# Fitting an antibody to the sheet and loops of bS6

A tyrosine, with its broad ring and polar tip, sits in a loop beside the beta sheet of our target, the small ribosomal subunit protein bS6 from Chloroflexota. The binder is an antibody Fv.

Target sequence: MEVLLREYELAVVIRPDLGEEELPEALERVRRLVTSRGGEIVKEDQWGKRRLAYPIGKHLEGNYLISEVKLPPERIKDIESGLHISEEVLRHILIRKDD

Starting Fv: VH: QVQLVQSGAEVKKPGSSVKVSCKASGGSISDFAIGWVRQAPGQGLEWVGSVLAEYDLTNYARKFQGRVTITADKSSNIAYMELTSLRFEDTAVYYCARIEANYDKRYGYIYLYALDVWGQGTTVTVSS VL: QSALTQPPSASGSPGQSVTISCTGTYNGVAFLHYISWYQQHAGKVPKLMIFENNKRPSGVPDRFSGSKSGNTASLTVSGLQAEDEADYYCSSVNLLEGHVVFGGGTKLTVL

Computed backbone of the complex, before any changes:
Amino acid sequence: MEVLLREYELAVVIRPDLGEEELPEALERVRRLVTSRGGEIVKEDQWGKRRLAYPIGKHLEGNYLISEVKLPPERIKDIESGLHISEEVLRHILIRKDD
Amino acid sequence: QVQLVQSGAEVKKPGSSVKVSCKASGGSISDFAIGWVRQAPGQGLEWVGSVLAEYDLTNYARKFQGRVTITADKSSNIAYMELTSLRFEDTAVYYCARIEANYDKRYGYIYLYALDVWGQGTTVTVSS
Amino acid sequence: QSALTQPPSASGSPGQSVTISCTGTYNGVAFLHYISWYQQHAGKVPKLMIFENNKRPSGVPDRFSGSKSGNTASLTVSGLQAEDEADYYCSSVNLLEGHVVFGGGTKLTVL
């Protein structure tokens, strides 16, 4: 029986103060967080460092990673919990695409 | 309790500038964002931009980038919108409005950009 | 705005229900945003009627209700009254960039 995947847009805002070596590692940890929980990354776009529309904690900037993903619905809570506890992730937004 | 009172109507020539003020009372502009929306005669609502005065964070619609400057003076509790290089198409009523942070159980305190308190509007007419 | 589409007009008889739709078009990196609805009587300032898709500010009657499913939001006005005749605008926000987009507006006529 196939695992049902649904389509989502996942935006992740990563802290702005990571060095050149640290940022790629943080991005890869986010990818692994998705894939290790049964998700599939369909498309990924790195917007780079941008000003935030409003502050997140003390930060006024963030590194944006915007992905189209396919996720098992029963793993959404687990994926979001992993993102929430990640020290490098300031915020994530996960929006189910229209069905 | 918060009220927003705007400066009076302006008649301007093409190529000039206008600066509209928006004075808050019943609350400090350090505690919320001020957004600016315009409405040309017979037309719909159009976003211009916003400022979070506490952090000096501004946000401008791409259409106005390079022509608009939105500022806030926390000591006087007044926000300003200045639009330069005026054109006939800039004839509109310009509104300021309050944007509060809201609690979202999924994302915490965020700004939803719901405009819950509006100024009375400032009519700007560009005419030769 | 090209990103939010509303019907240009809607109508209903007193006491009935009318639903106004607001449909968004998003690119492949667009985010679904919380929808707000504004009422504007002719010559008056807009008034926030619904925020966060379905919440009412204090003072807005419960006959105004909002909902959202996928890329379509709806404002439903039940128990239609003459004073409900106005223009209605939806809006959405990109939570990461703070850009607000308004729908083109719907003129609601009470027959």

All structures and binding effects here are computed, not measured, and may be mistaken. Numbering runs sequentially along each chain, and each step modifies the parent sequence, the best design so far.

## Around the antibody's binding loops

Problem: Step 1 combines heavy-chain Tyr55Gln in CDR-H2 with light-chain Leu96Ala in CDR-L3. The starting Fv has no reliable placement on bS6, so its contacts are unknown. Does this variant improve binding?

Solution: No, a predicted regression. Both swaps remove hydrophobic surface, but no dependable structure links that to the result.

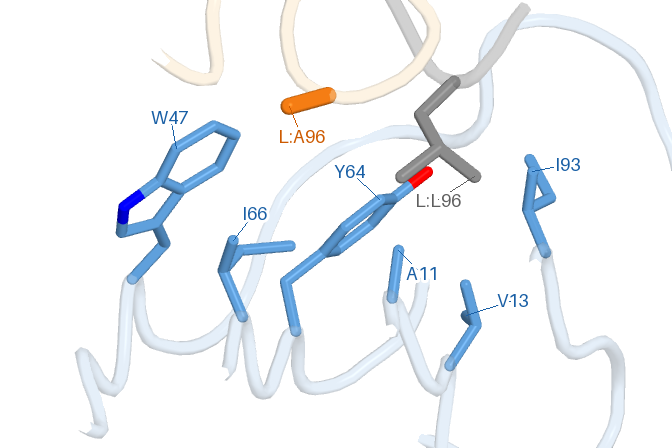
Light-chain Leu96Ala near target Val13, Tyr64 and Ile93, with the old side chain gray, the new one orange and target residues blue. The close-ups each come from a single predicted structure, whose polar contacts are dashed; the text counts only contacts that most of the models share.

Problem: How does heavy-chain Tyr107Ile/Tyr111Phe, in CDR-H3, change affinity?

Solution: It probably lowers it. The loop gives up a ring and both hydroxyls, and its modelled placement stays uncertain.

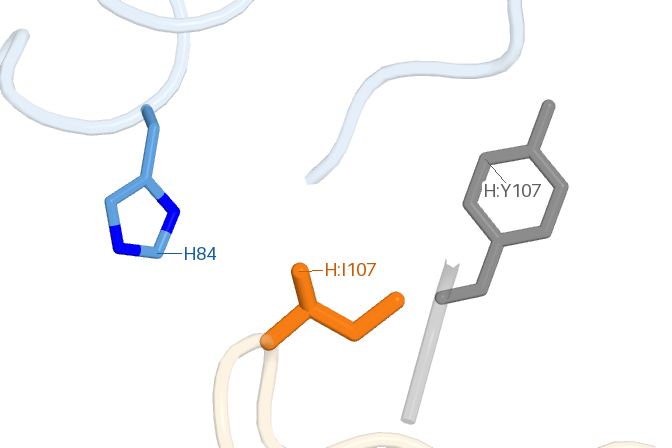
Heavy-chain Tyr107Ile near target His84, with the old binder laid onto the new pose.

Problem: Is heavy-chain Tyr111Val, with light-chain Val29Ile in CDR-L1, likely to harm binding?

Solution: Yes, harm is predicted. One side chain shrinks and the other grows, with no trustworthy contacts to show which matters.

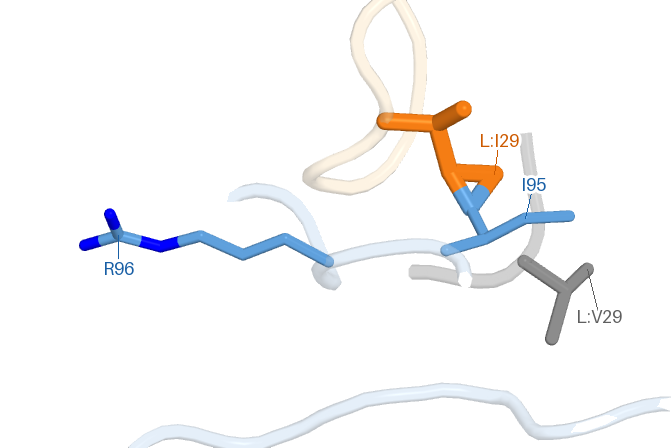
Light-chain Val29Ile near target Ile95 and Arg96, with the old binder overlaid on the new pose.

Problem: How does heavy-chain Tyr107Thr/Tyr111Phe fare against the parent sequence?

Solution: It is predicted to fare worse. Polar threonine and greasy isoleucine both lose at position 107, but the shared Tyr111Phe swap could be responsible.

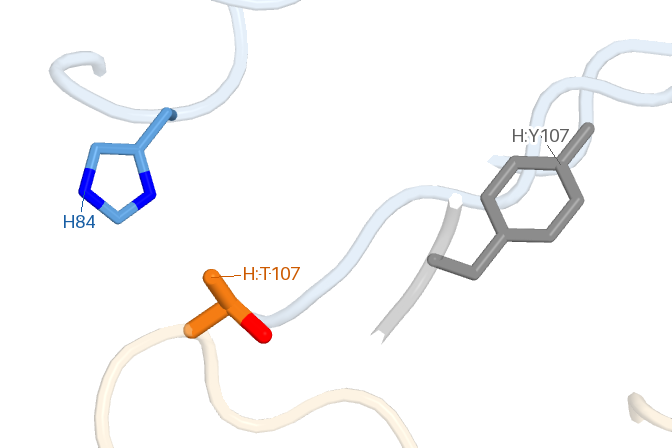
Heavy-chain Tyr107Thr near target His84, with the old binder overlaid on the new pose.

Problem: Is light-chain Val29Tyr/Leu32Ile, within CDR-L1, a gain-of-affinity change?

Solution: No, predicted affinity is about unchanged. Adding a ring and moving a branch leaves the docking unresolved, and the parent sequence stays.

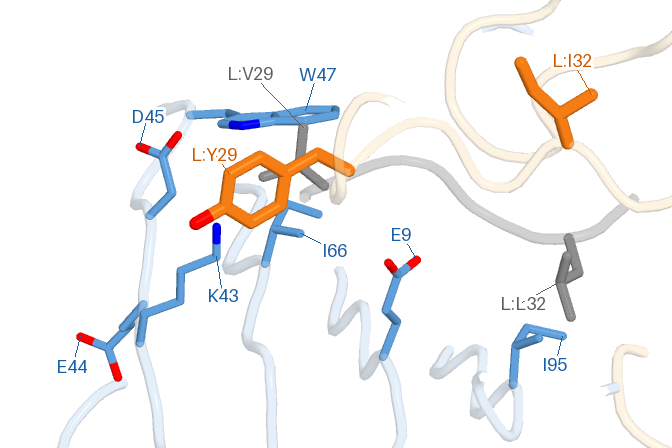
Light-chain Val29Tyr/Leu32Ile near target Glu9, Trp47, Ile66 and Ile95.

Problem: Does heavy-chain Tyr55Ile with light-chain Glu97Trp, in CDR-L3, improve binding?

Solution: No, the prediction is a regression. Both positions become more hydrophobic, yet no convincing pose emerges.

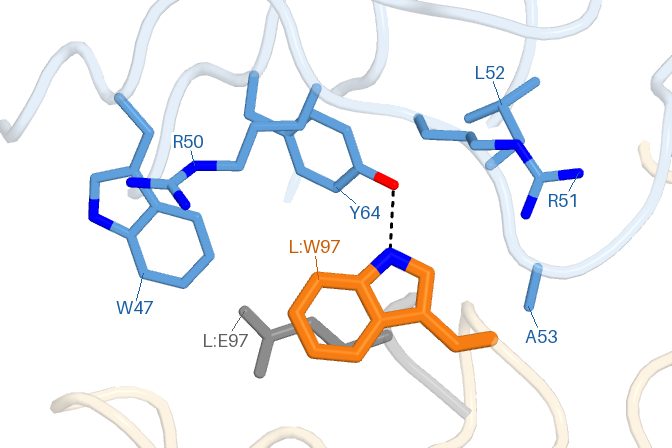
Light-chain Glu97Trp near target Trp47, Arg50 and Arg51.

Problem: How does heavy-chain Leu57Ile/Tyr113Thr, spanning CDR-H2 and CDR-H3, change affinity?

Solution: It is expected to lower it. Both new residues branch close to the backbone, which might alter loop shape, though no contacts support an explanation.

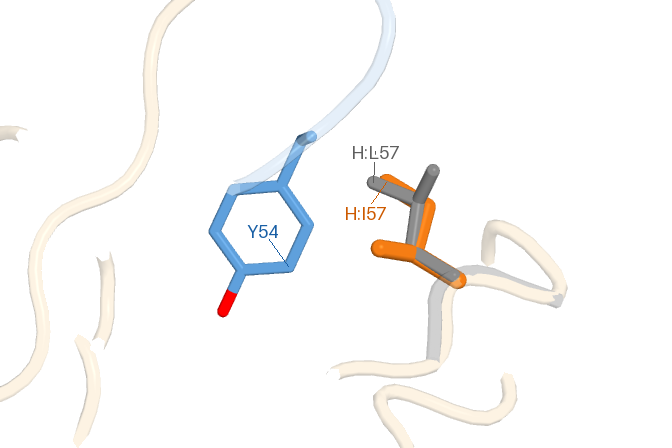
Heavy-chain Leu57Ile near target Tyr54, with the old binder overlaid on the new pose.

Problem: Is heavy-chain Asp56Glu in CDR-H2, with light-chain Leu96Trp, likely to be harmful?

Solution: Yes, it is modelled as harmful. Both side chains grow, but the pose is too uncertain to diagnose crowding.

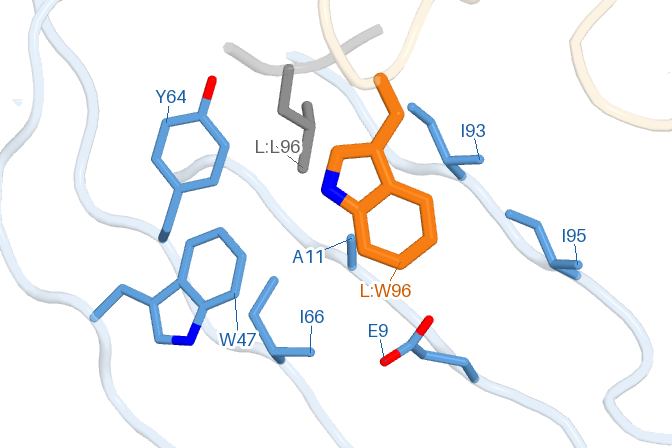
Light-chain Leu96Trp near target Trp47, Tyr64 and Ile66.

## CDR-H3 and CDR-L1

Problem: How does heavy-chain Ile110Pro with light-chain Val29Thr fare against the parent sequence, still the starting Fv?

Solution: It fares better in prediction, and both swaps carry forward. The Fv now has a credible pose: heavy-chain Pro110 rests against the target's loop residue Tyr54, while light-chain Thr29 grazes target Glu9 and Trp47. Proline may steady CDR-H3 while offering its ring to the tyrosine, although either swap could drive the gain.

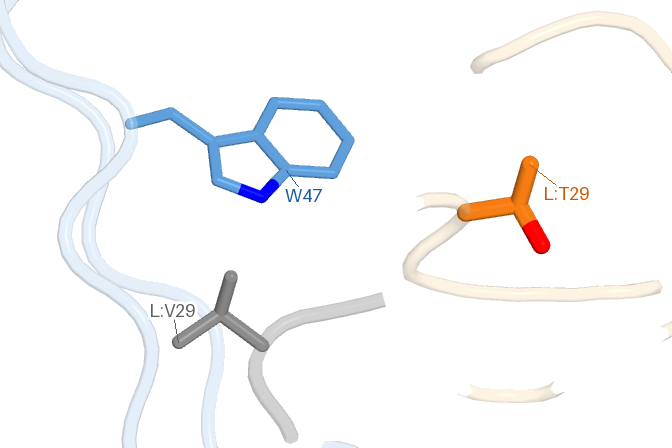
Light-chain Val29Thr near target Trp47, with the old binder overlaid on the new pose.

Problem: Heavy-chain Pro110Leu and light-chain Thr29Met replace those same residues, beside target Tyr54 and Trp47 respectively. Is this a gain-of-affinity pair?

Solution: No, it reduces predicted affinity, and the placement becomes uncertain again. This suggests that proline's rigidity, threonine's small polar side chain, or both suit the site better than flexible hydrophobic groups.

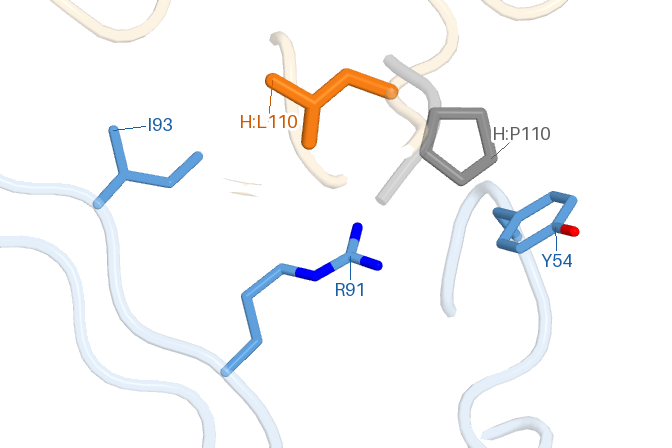
Heavy-chain Pro110Leu near target Tyr54, Arg91 and Ile93.

## The target's strands and neighboring helix

Problem: Step 11 pairs heavy-chain Tyr107Trp with light-chain Leu96Gln. The tyrosine lies against target His92 and Ile93 and hydrogen-bonds to the Leu94 backbone. The leucine nestles among target Val13, Tyr64, Arg91 and Ile93, its backbone hydrogen-bonding to Ala53 and Tyr64. Is the pair likely to be harmful?

Solution: Yes, predicted binding is far worse, and no reliable pose survives. Glutamine may be too polar for this largely hydrophobic patch, or tryptophan too bulky for the tyrosine's place.

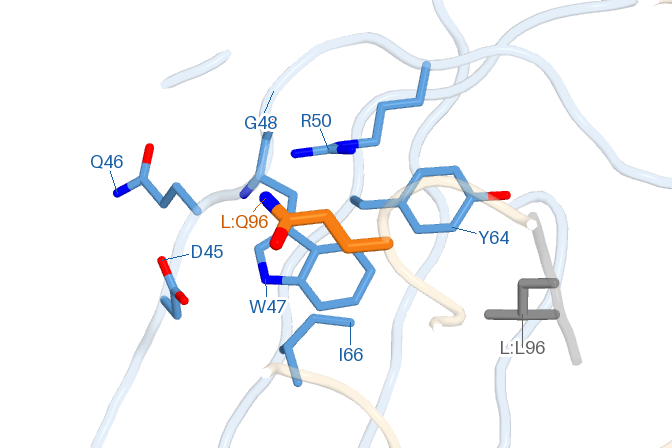
Light-chain Leu96Gln near target Trp47, Tyr64 and Ile66, with the variant laid onto the earlier pose.

Problem: Heavy-chain Asn59Asp/Arg106Met changes polar contacts. The CDR-H2 asparagine hydrogen-bonds to the target's Leu52 backbone. The CDR-H3 arginine forms a salt bridge with Glu80 on the target's helix and hydrogen-bonds to its Leu94 backbone. How does the variant fare?

Solution: It fares far worse in prediction, losing its defined placement. Methionine cannot form the salt bridge, and aspartate lacks asparagine's hydrogen-bond donor, so either could explain the drop.

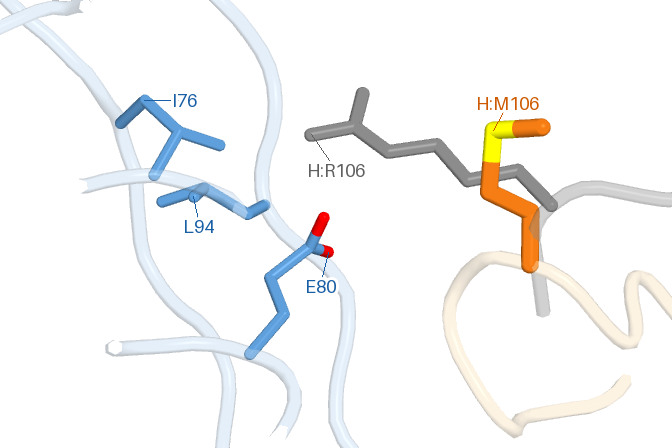
Heavy-chain Arg106Met near target Ile76, Glu80 and Leu94, with the variant laid onto the earlier pose.

## Over target Arg91 and Ile93

Problem: Heavy-chain Leu52Ile/Tyr109His alters a CDR-H2 leucine touching target Tyr54, and a CDR-H3 tyrosine that covers target Arg91 and Ile93 and hydrogen-bonds to the His92 backbone. How does affinity change?

Solution: It is predicted to fall. Heavy-chain Ile52 still meets target Tyr54, but His109 keeps only the target Arg91 contact. Heavy-chain Tyr55 gains target Leu60, while heavy-chain Asn59 loses its hydrogen bond and light-chain Leu96 and Glu97 lose target Val13 and Arg50, respectively. Histidine's smaller, more polar ring may cover the strand poorly.

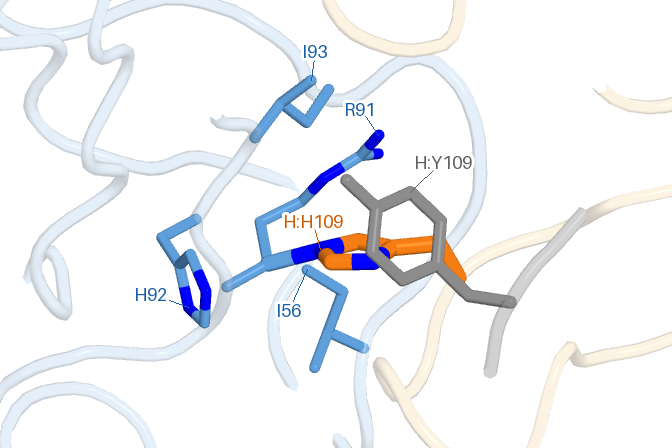
Heavy-chain Tyr109His near target Arg91, His92 and Ile93.

Problem: Heavy-chain Tyr109Leu and light-chain Leu96Val both replace residues touching target Arg91 and Ile93. Is that likely to be harmful?

Solution: Yes, weaker binding is expected. Heavy-chain Leu109 retains the packing but not the hydrogen bond, and light-chain Val96 holds only target Tyr64. Heavy-chain Asn59 and light-chain His33 and Leu95 also lose contacts. Valine may be too short to span the patch, though its effect is not isolated.

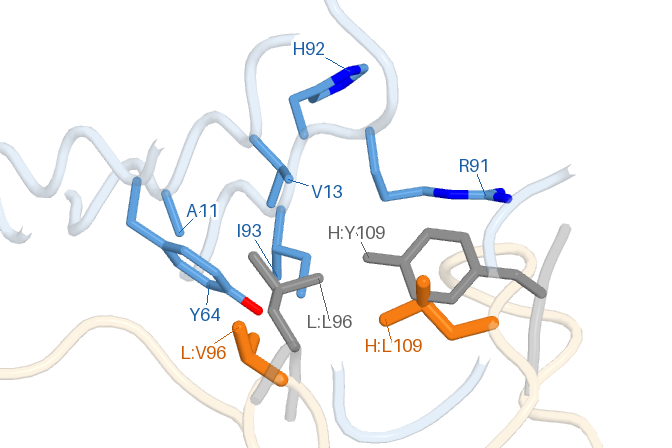
Light-chain Leu96Val and heavy-chain Tyr109Leu near target Tyr64, Arg91 and Ile93.

Problem: Heavy-chain Tyr109Phe removes the hydroxyl from the ring over target Arg91 and Ile93, while light-chain Asn94Leu replaces a CDR-L3 residue that just brushes target Trp47. Is this a gain-of-affinity pair?

Solution: Yes, predicted affinity improves greatly, and both swaps are kept. Heavy-chain Phe109 preserves the packing without the bond to target His92, so losing that bond seems insufficient to explain the previous two results.

Light-chain Leu94 makes no lasting target contact, yet light-chain Tyr26 and Phe31 now meet target Trp47, and the light-chain Thr29 backbone hydrogen-bonds to target Glu9. Packing is lost between heavy-chain Ala101 and target Tyr54, and between light-chain Glu97 and target Arg50. The leucine may help by repositioning CDR-L1, but neither swap is tested alone.

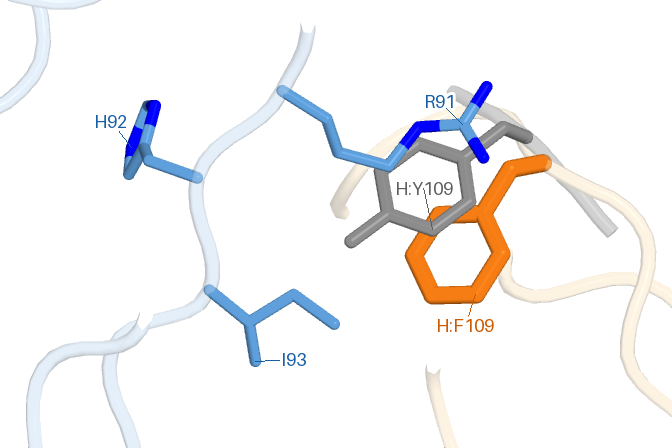
Heavy-chain Tyr109Phe near target Arg91, His92 and Ile93.

## The whole interface

The best design carries heavy-chain Tyr109Phe/Ile110Pro and light-chain Val29Thr/Asn94Leu. It is predicted to bind far better than the start, with moderate confidence in its interface.

Final Fv: VH: QVQLVQSGAEVKKPGSSVKVSCKASGGSISDFAIGWVRQAPGQGLEWVGSVLAEYDLTNYARKFQGRVTITADKSSNIAYMELTSLRFEDTAVYYCARIEANYDKRYGFPYLYALDVWGQGTTVTVSS VL: QSALTQPPSASGSPGQSVTISCTGTYNGTAFLHYISWYQQHAGKVPKLMIFENNKRPSGVPDRFSGSKSGNTASLTVSGLQAEDEADYYCSSVLLLEGHVVFGGGTKLTVL

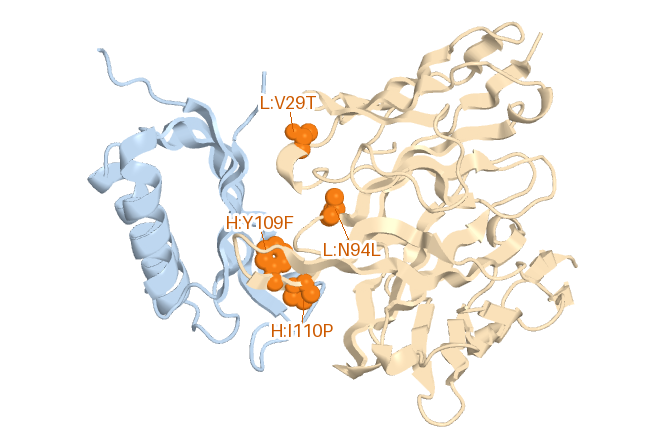
The final complex, with the target pale blue, the binder pale orange and side chains that differ from the start as orange spheres.

The predictions favor surrounding target Tyr54 with nonpolar side chains, here heavy-chain Leu52, Leu57, Pro110 and Leu112. Over target Arg91 and Ile93, they favor phenylalanine at heavy-chain 109 and leucine at light-chain 96, with heavy-chain Tyr107 alongside. Target Trp47 takes aromatic partners, light-chain Tyr26 and Phe31.

Polar contacts complete the modelled fit. Heavy-chain Arg106 pairs with target Glu80, light-chain Glu97 pairs with target Arg50, and heavy-chain Asn59 hydrogen-bonds to the target's Leu52 backbone.

Because every swap comes in a pair, warnings about single positions are tentative. Still, the predictions argue against shortening light-chain Leu96 or making it polar, replacing heavy-chain Tyr107 or Pro110, or removing the charge of heavy-chain Arg106 together with the amide of Asn59.